Tuning a nanobody against a bacterial YgjP-like protein

The target is a YgjP-like metallopeptidase domain-containing protein: MKVKENNEPPVVQLLNNEIVLRVPDGADLETRRSVLQDWYHLQLEMVIPPLITKWESILNVSVRRFSIRSMKTRWGSCTPKTRSIRFNLELVKRAPECLEYIVVHELVHLLEASHNSKFKTLMDRFYPKWKFYRKELRSLPIKA

The starting nanobody is: EVQLVESGGGLVQAGGSLRLSCVASGINVESNPLAWYRQPPGNERDWVATIAILQEFYADSVKGRFTVSRDNAKNTLYLQMNSLEPEDTATYYCWDGMNKIWGQGTLVTVSS

Predicted starting complex, target first:
């Protein structure tokens, strides 16, 4: 990643397969981090809603709200009582199939709250390669 | 201020190919995640593909047949559509999620 300073509004660009962060002159580390995180957040906002709509229909469940957060120990979480789902911002850096695995995983929690045999049967039925993607995500540090 | 203009639609036989263009102004395609949606006749808009900066995402119905790409010099987003099927008949729209702006659409008709 390259950081370039100018007097224009902050922007993130992809140039020659490199992320270029353009920030105001003298922007501190926290400002640079915030601009980059907002840009990552926007990308997940473009992909997660279509995936939720797809899996709501397939699983016959309803998601009331979702959010995207930096999370230290989990790729996602579900609060079944409120039908609220949280996704880790770091999913933006992972393969599309890993992101979809997490979407399915969290929506299945609306049907089965714990990781018991019923949960695993649902995952086997609806996302058969889920164990492969779970292993992929476990092999990579969240804070990379 | 922000505008998206789609073009390249038309009539094509099943099995054929077509390339759609979305010319952007007021934004930089290099910096903004963009998406393609389509609206089949008499139906709601369906998501087709998203080009995020780090990777690309596709609906299952088009995966392996459609490819999104961009040309930064022309500030243009492309949708390459191969192995077209009659079910791909729709008006195709370019979408900017940051500014919540749709293009006007370009009609693709796939005949059997």
């Amino acid at each position: 990643m390259k950081v370039k300073e100018n007097n224009e509004p902050p922007v993130v660009q992809l140039l020659n397969n490199e992320i270029v962060l353009r920030v105001p002159d003298g922007a501190d580390l926290e400002t640079r981090r915030s601009v980059l995180q907002d840009w990552y957040h926007l990308q997940l906002e473009m992909v997660i809603p279509p995936l939720i709509t797809k899996w709501e229909s397939i699983l016959n469940v309803s998601v009331r709200r979702f959010s995207i957060r930096s999370m230290k120990t989990r790729w996602g979480s579900c609060t079944p009582k409120t039908r609220s789902i949280r996704f880790n911002l770091e999913l933006v850096k992972r393969a599309p199939e890993c992101l979809e695995y997490i979407v399915v995983h969290e929506l299945v929690h609306l049907l089965e709250a714990s990781h018991n045999s019923k949960f695993k049967t649902l995952m086997d039925r609806f996302y058969p390669k889920w164990k492969f993607y779970r292993k992929e995500l476990r092999s990579l540090p969240i804070k990379a | 201020e922000v505008q998206l203009v789609e073009s390249g639609g038309g009539l094509v036989q099943a099995g054929g190919s077509l390339r759609l263009s979305c010319v952007a102004s007021g934004i930089n395609v290099e910096s903004n995640p963009l998406a393609w949606y389509r609206q089949p006749p008499g139906n709601e808009r369906d998501w087709v593909a998203t080009i995020a900066i780090l990777q690309e995402f596709y609906a299952d119905s088009v995966k392996g047949r459609f490819t999104v790409s961009r040309d930064n010099a022309k500030n243009t987003l492309y949708l390459q559509m191969n192995s077209l099927e009659p079910e791909d008949t729709a008006t195709y729209y370019c979408w900017d999620g940051m500014n919540k702006i749709w293009g006007q659409g370009t009609l693709v008709t796939v005949s059997s």

The site is mostly helical. Target residues W39, Y40, L42, M46, V47 and P50 form a largely hydrophobic surface around the polar Q43. Beside them lie a strand carrying V12 to L14 and a stretch running from V92 to E100. The nanobody makes much of its contact through CDR2, with help from CDR1, CDR3 and the framework.

All structures and outcomes here are computed, not measured. Each variant is made from the best design so far, called the reference, and compared with it.

1. F57Y is predicted to strengthen binding and becomes the reference. This CDR2 ring rests against target V47, P96 and L99 both before and after gaining its hydroxyl. Elsewhere, binder S31 and Q55 lose hydrogen bonds to the backbone of target V12 and V92, respectively, so the contacts do not explain the gain.

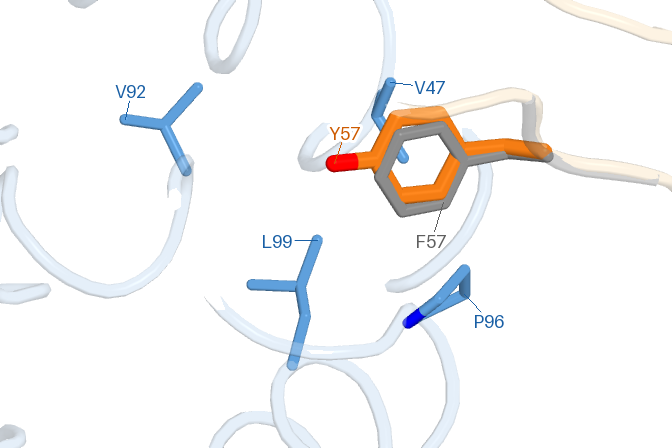
F57Y beside target V47, P96 and L99, with the old side chain gray, the new one orange and target residues blue. In every panel, a dashed line is a polar contact in that particular model; the text counts only contacts that most of the models share.

2. The variant with P33A, I53K and L54I is predicted to bind much more weakly. In the reference, binder P33 touches target L42, Q43 and M46, I53 meets L14, W39 and Q43, and L54 meets Y40 and K93. The variant has no reliable modelled position. Putting a lysine in mostly nonpolar surroundings may be costly, but that mutation is not tested alone.

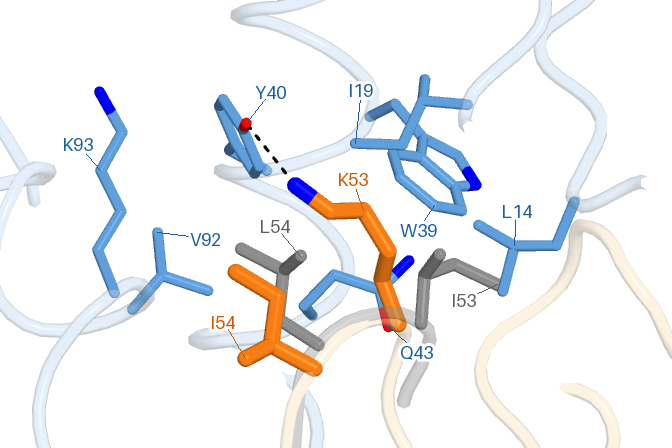
I53K and L54I with target L14, W39, Y40, Q43 and K93.

3. Together, S31G, L54V and Y57K are predicted to weaken binding greatly. The original residues reach target Q13 and W39, Y40 and K93, and the V47, P96 and L99 patch, respectively. No convincing complex emerges for the variant. Losing the ring at binder position 57 is one plausible cause among the three.

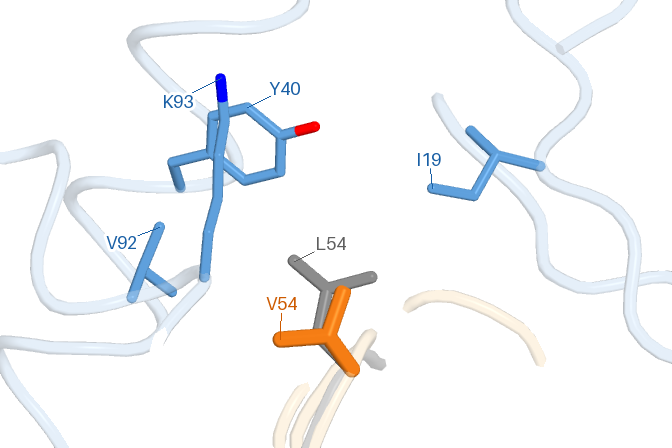
L54V, overlaid on the reference pose, near target I19, Y40, V92 and K93.

4. With Q55N in CDR2, the nanobody is predicted to bind more tightly, and the mutation is kept. Asparagine preserves the hydrogen bond to the backbone of target R94 and the contact with P96, and adds a bond to the V92 backbone. The shorter amide may fit this stretch better, although binder L54 loses its packing against target Y40.

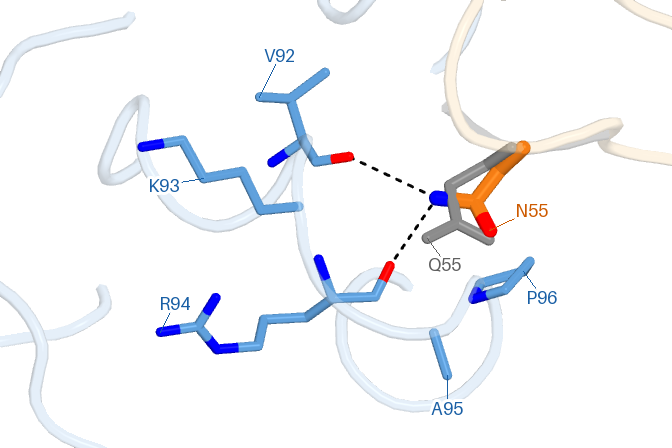
Q55N alongside target residues V92 to P96.

5. G97W in CDR3 is predicted to weaken binding sharply. The glycine only grazes target L42 and M46, and the tryptophan variant cannot be placed with confidence. There may be no room for a large ring, or the loop may need glycine's backbone freedom.

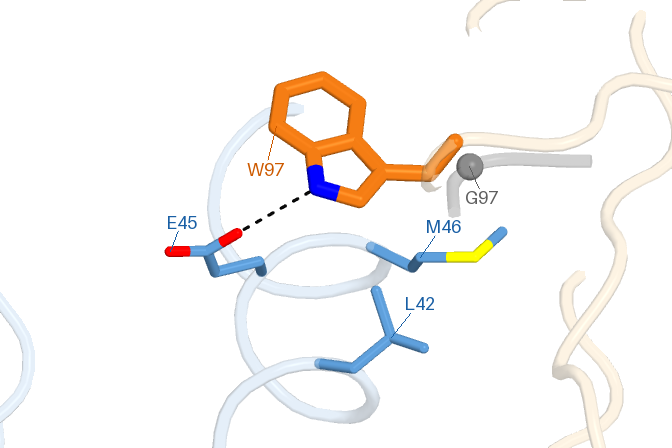
G97W near target L42, E45 and M46.

6. The L34P variant is predicted to bind far more weakly. Either residue at this CDR1 position merely brushes target M46, but neighboring binder P33 loses its packing against target L42, Q43 and M46. A second consecutive proline probably distorts the backbone, and a new hydrogen bond from binder E30 to target Q13 does not compensate.

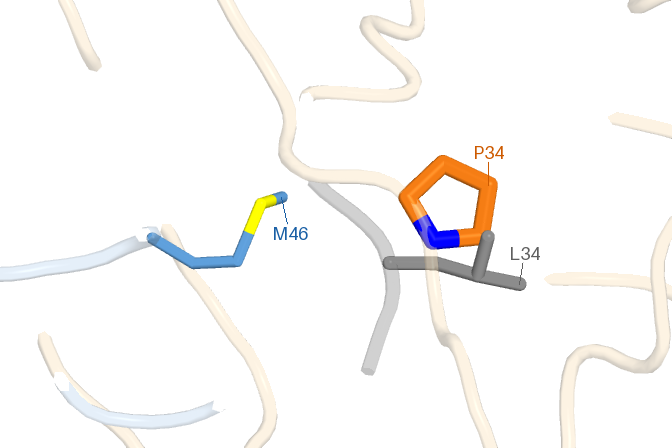
L34P beside target M46.

7. Combining P33V, L34P and L54M is predicted to weaken binding substantially. Valine keeps the contacts of binder P33, but P34 has no steady partner, and M54 only skims target Y40, V92 and K93, where leucine packed against K93. Binder T50 and N55 lose their bonds to the backbone of target M46 and V92. L34P is a likely contributor, given its effect alone.

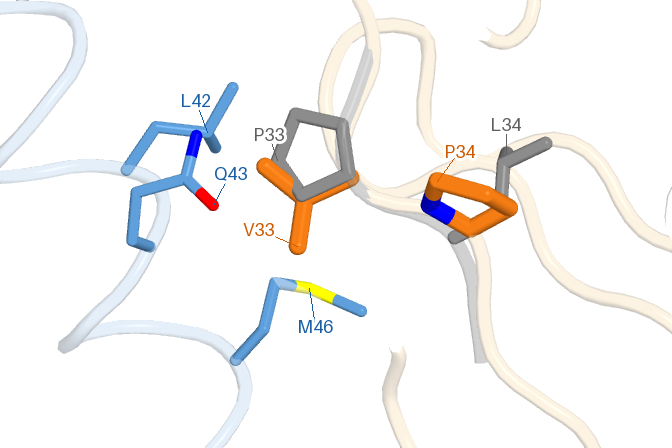
P33V and L34P with target L42, Q43 and M46.

8. A variant carrying S31L, I53V and N55K is predicted to bind much more weakly. Binder L31 trades a backbone hydrogen bond to target W39 for packing against V11 and Q13, while V53 retains isoleucine's contacts. Binder K55 leans on target R94 but forfeits the bonds to the V92 and R94 backbone. The lost hydrogen bonds may matter, though the effects cannot be separated.

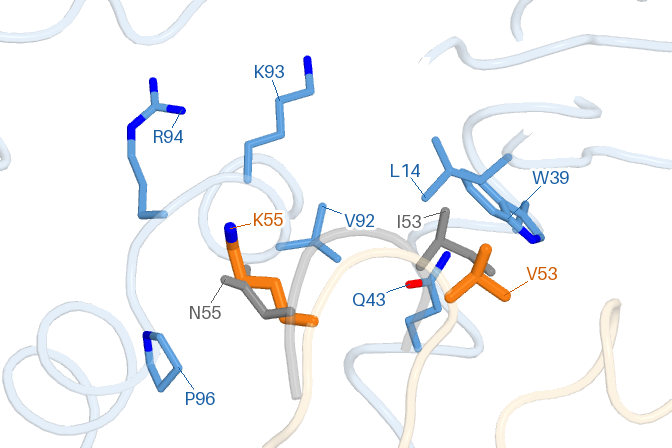
I53V and N55K with target L14, W39, Q43, V92 and R94.

9. S31E, L34H and G97L together are predicted to weaken binding greatly. Binder E31 adds contact with target V11, H34 stays marginal, and L97 settles against target E45 and M46. However, binder T50 loses its bond to the target M46 backbone, and binder M98 leaves target L42. The added bulk may displace more useful interactions.

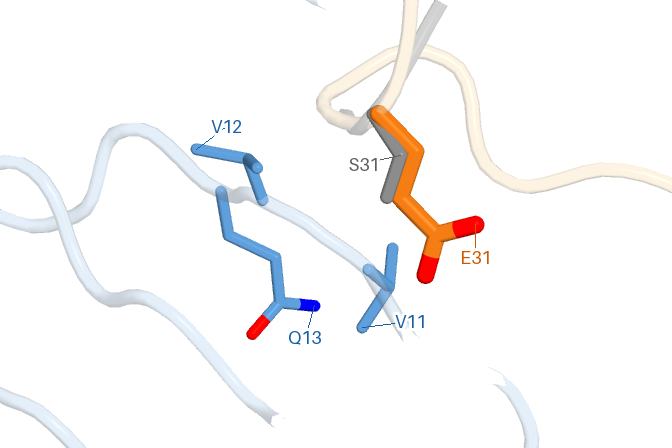
S31E beside target V11, V12 and Q13.

10. With A35W in CDR1, the design is predicted to bind far more weakly. Alanine makes only glancing contact with target M46, and the variant yields no dependable binding geometry. Light contact need not mean spare room, and tryptophan is probably too large here.

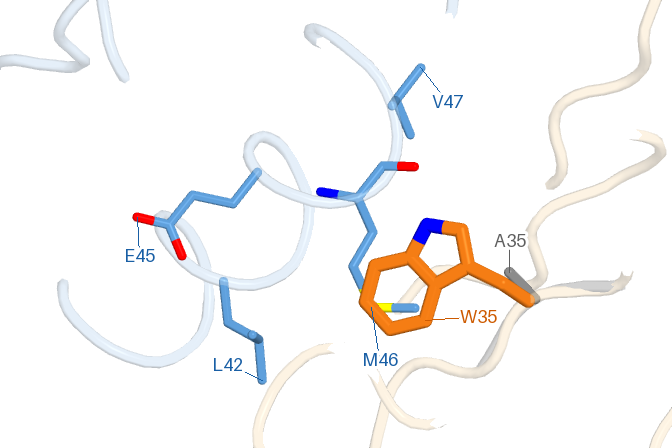
A35W, overlaid on the reference pose, near target L42, E45, M46 and V47.

11. N32D, L54W and M98K are jointly predicted to strengthen binding, and all three enter the reference. Where leucine packed only against target K93, binder W54 spans target I19, Y40, V92 and K93. Binder position 32 still has no steady contact, and K98 still meets target L42. Binder S31 regains its bond to target V12, while N55 loses its bond to V92. The broad indole ring is an appealing explanation, but no variant isolates it.

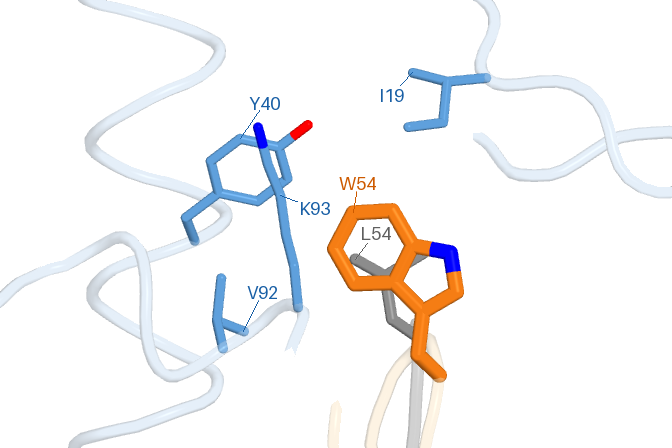
L54W among target I19, Y40, V92 and K93.

12. S31G leaves predicted binding about the same and is not kept. Glycine gives up serine's bond to the target V12 backbone and its contact with Q13. Its own backbone still bonds to target W39 and now also to Q43, which may offset the loss.

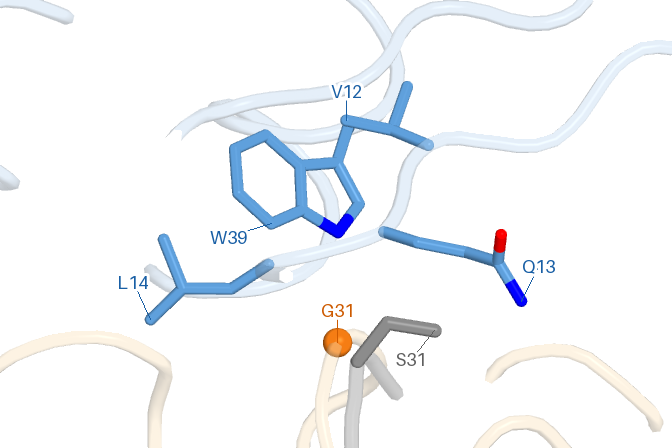
S31G near target V12, Q13, L14 and W39.

13. N28R makes little difference to predicted binding, so the reference stands. Both side chains scarcely reach target Q13, suggesting that this CDR1 position is peripheral. Binder E30 gains contact with target Q13 and a backbone-to-backbone bond with L14, without evident benefit.

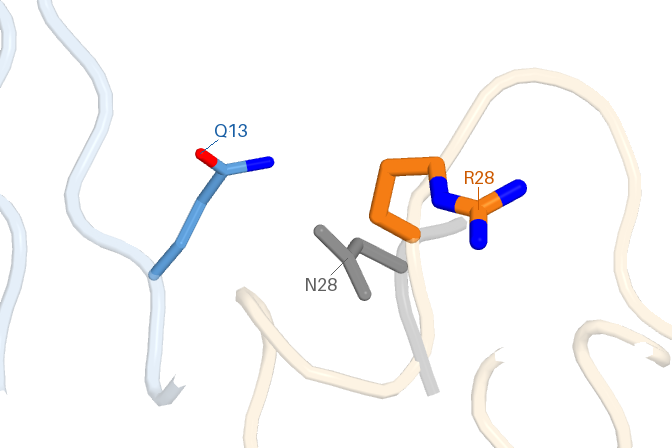
N28R beside target Q13.

14. The P33A, T50K and I53L variant is predicted to bind about as tightly as the reference, which stays. Binder A33 keeps only target L42, K50 moves its hydrogen bond from the target M46 backbone to Q43, and L53 exchanges target L14 and Q43 for Y40 and V92 while retaining W39. Binder W54 gives up target Y40 and V92 but bonds to the K93 backbone. The gains and losses appear to balance.

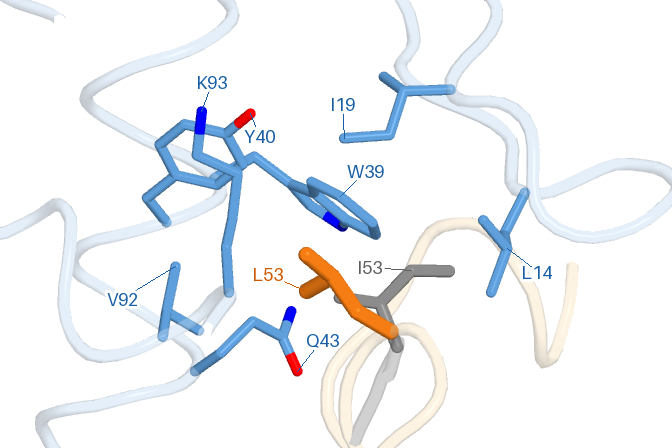
I53L with target L14, W39, Y40, Q43 and V92.

15. T50E is predicted to weaken binding. In CDR2, threonine bonds to the backbone of target M46 and packs against M46 and V47, whereas glutamate keeps only the M46 packing. A carboxylate cannot donate a hydrogen bond as threonine and lysine can, which may explain the difference.

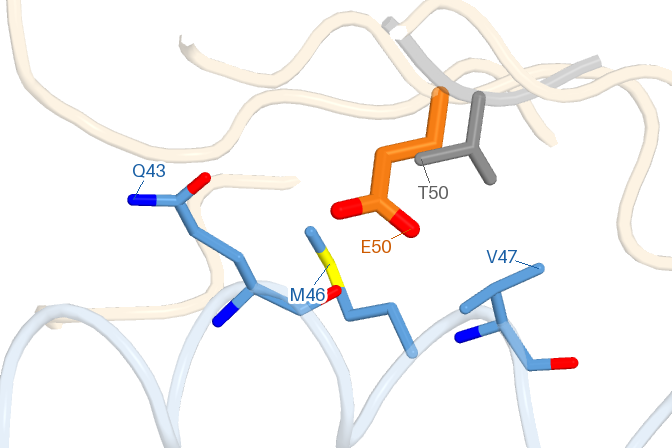
T50E near target Q43, M46 and V47.

16. N28D, L34Y and N55S leave predicted binding essentially unchanged and are not adopted. Binder D28 has no steady contact, and Y34, like leucine, just grazes target M46. Binder S55 keeps target P96 but loses the bond to the R94 backbone. Binder S31 swaps its bond to target V12 for bonds to L14 and Q43, perhaps compensating.

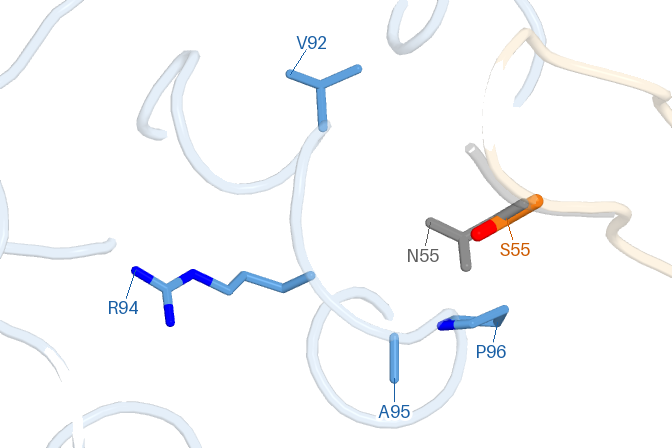
N55S alongside target V92, R94, A95 and P96.

The best design is variant 11, which carries N32D, L54W, Q55N, F57Y and M98K. It has a confidently modelled interface and is predicted to bind much more tightly than the starting nanobody.

Its sequence is: EVQLVESGGGLVQAGGSLRLSCVASGINVESDPLAWYRQPPGNERDWVATIAIWNEYYADSVKGRFTVSRDNAKNTLYLQMNSLEPEDTATYYCWDGKNKIWGQGTLVTVSS

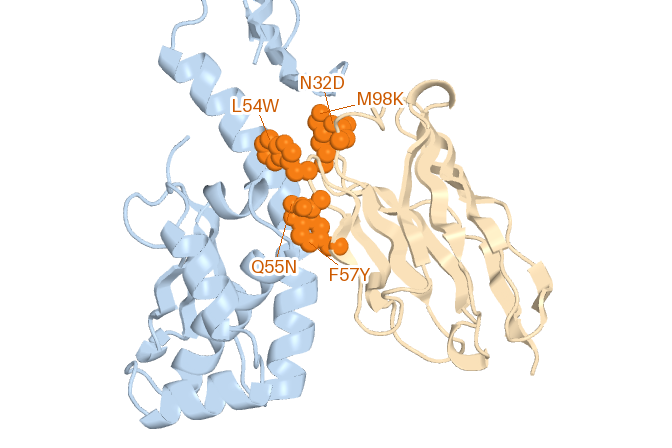
The final complex, with the target pale blue, the binder pale orange and side chains that differ from the start as orange spheres.

Against this target, the predictions favor an interface led by CDR2. On the binder, that means an aliphatic residue at 53 against target W39, and tyrosine at 57 over target V47, P96 and L99. Tryptophan at 54 probably helps by bridging target I19, Y40, V92 and K93. A short polar side chain suits position 55, with asparagine preferred to glutamine, and position 50 seems to want a hydrogen-bond donor that also packs against target M46 and V47.

Around this core, binder P33, W47, W95 and K98 cover the target helix from L42 to P50, and binder D60 forms a salt bridge with target K54. Binder positions 28 and 31 tolerate some change. The predictions argue against proline at 34, glutamate at 50 and tryptophan in place of the small residues at 35 and 97. Lysine at 53, 55 or 57 is also suspect, although each appears only alongside other mutations.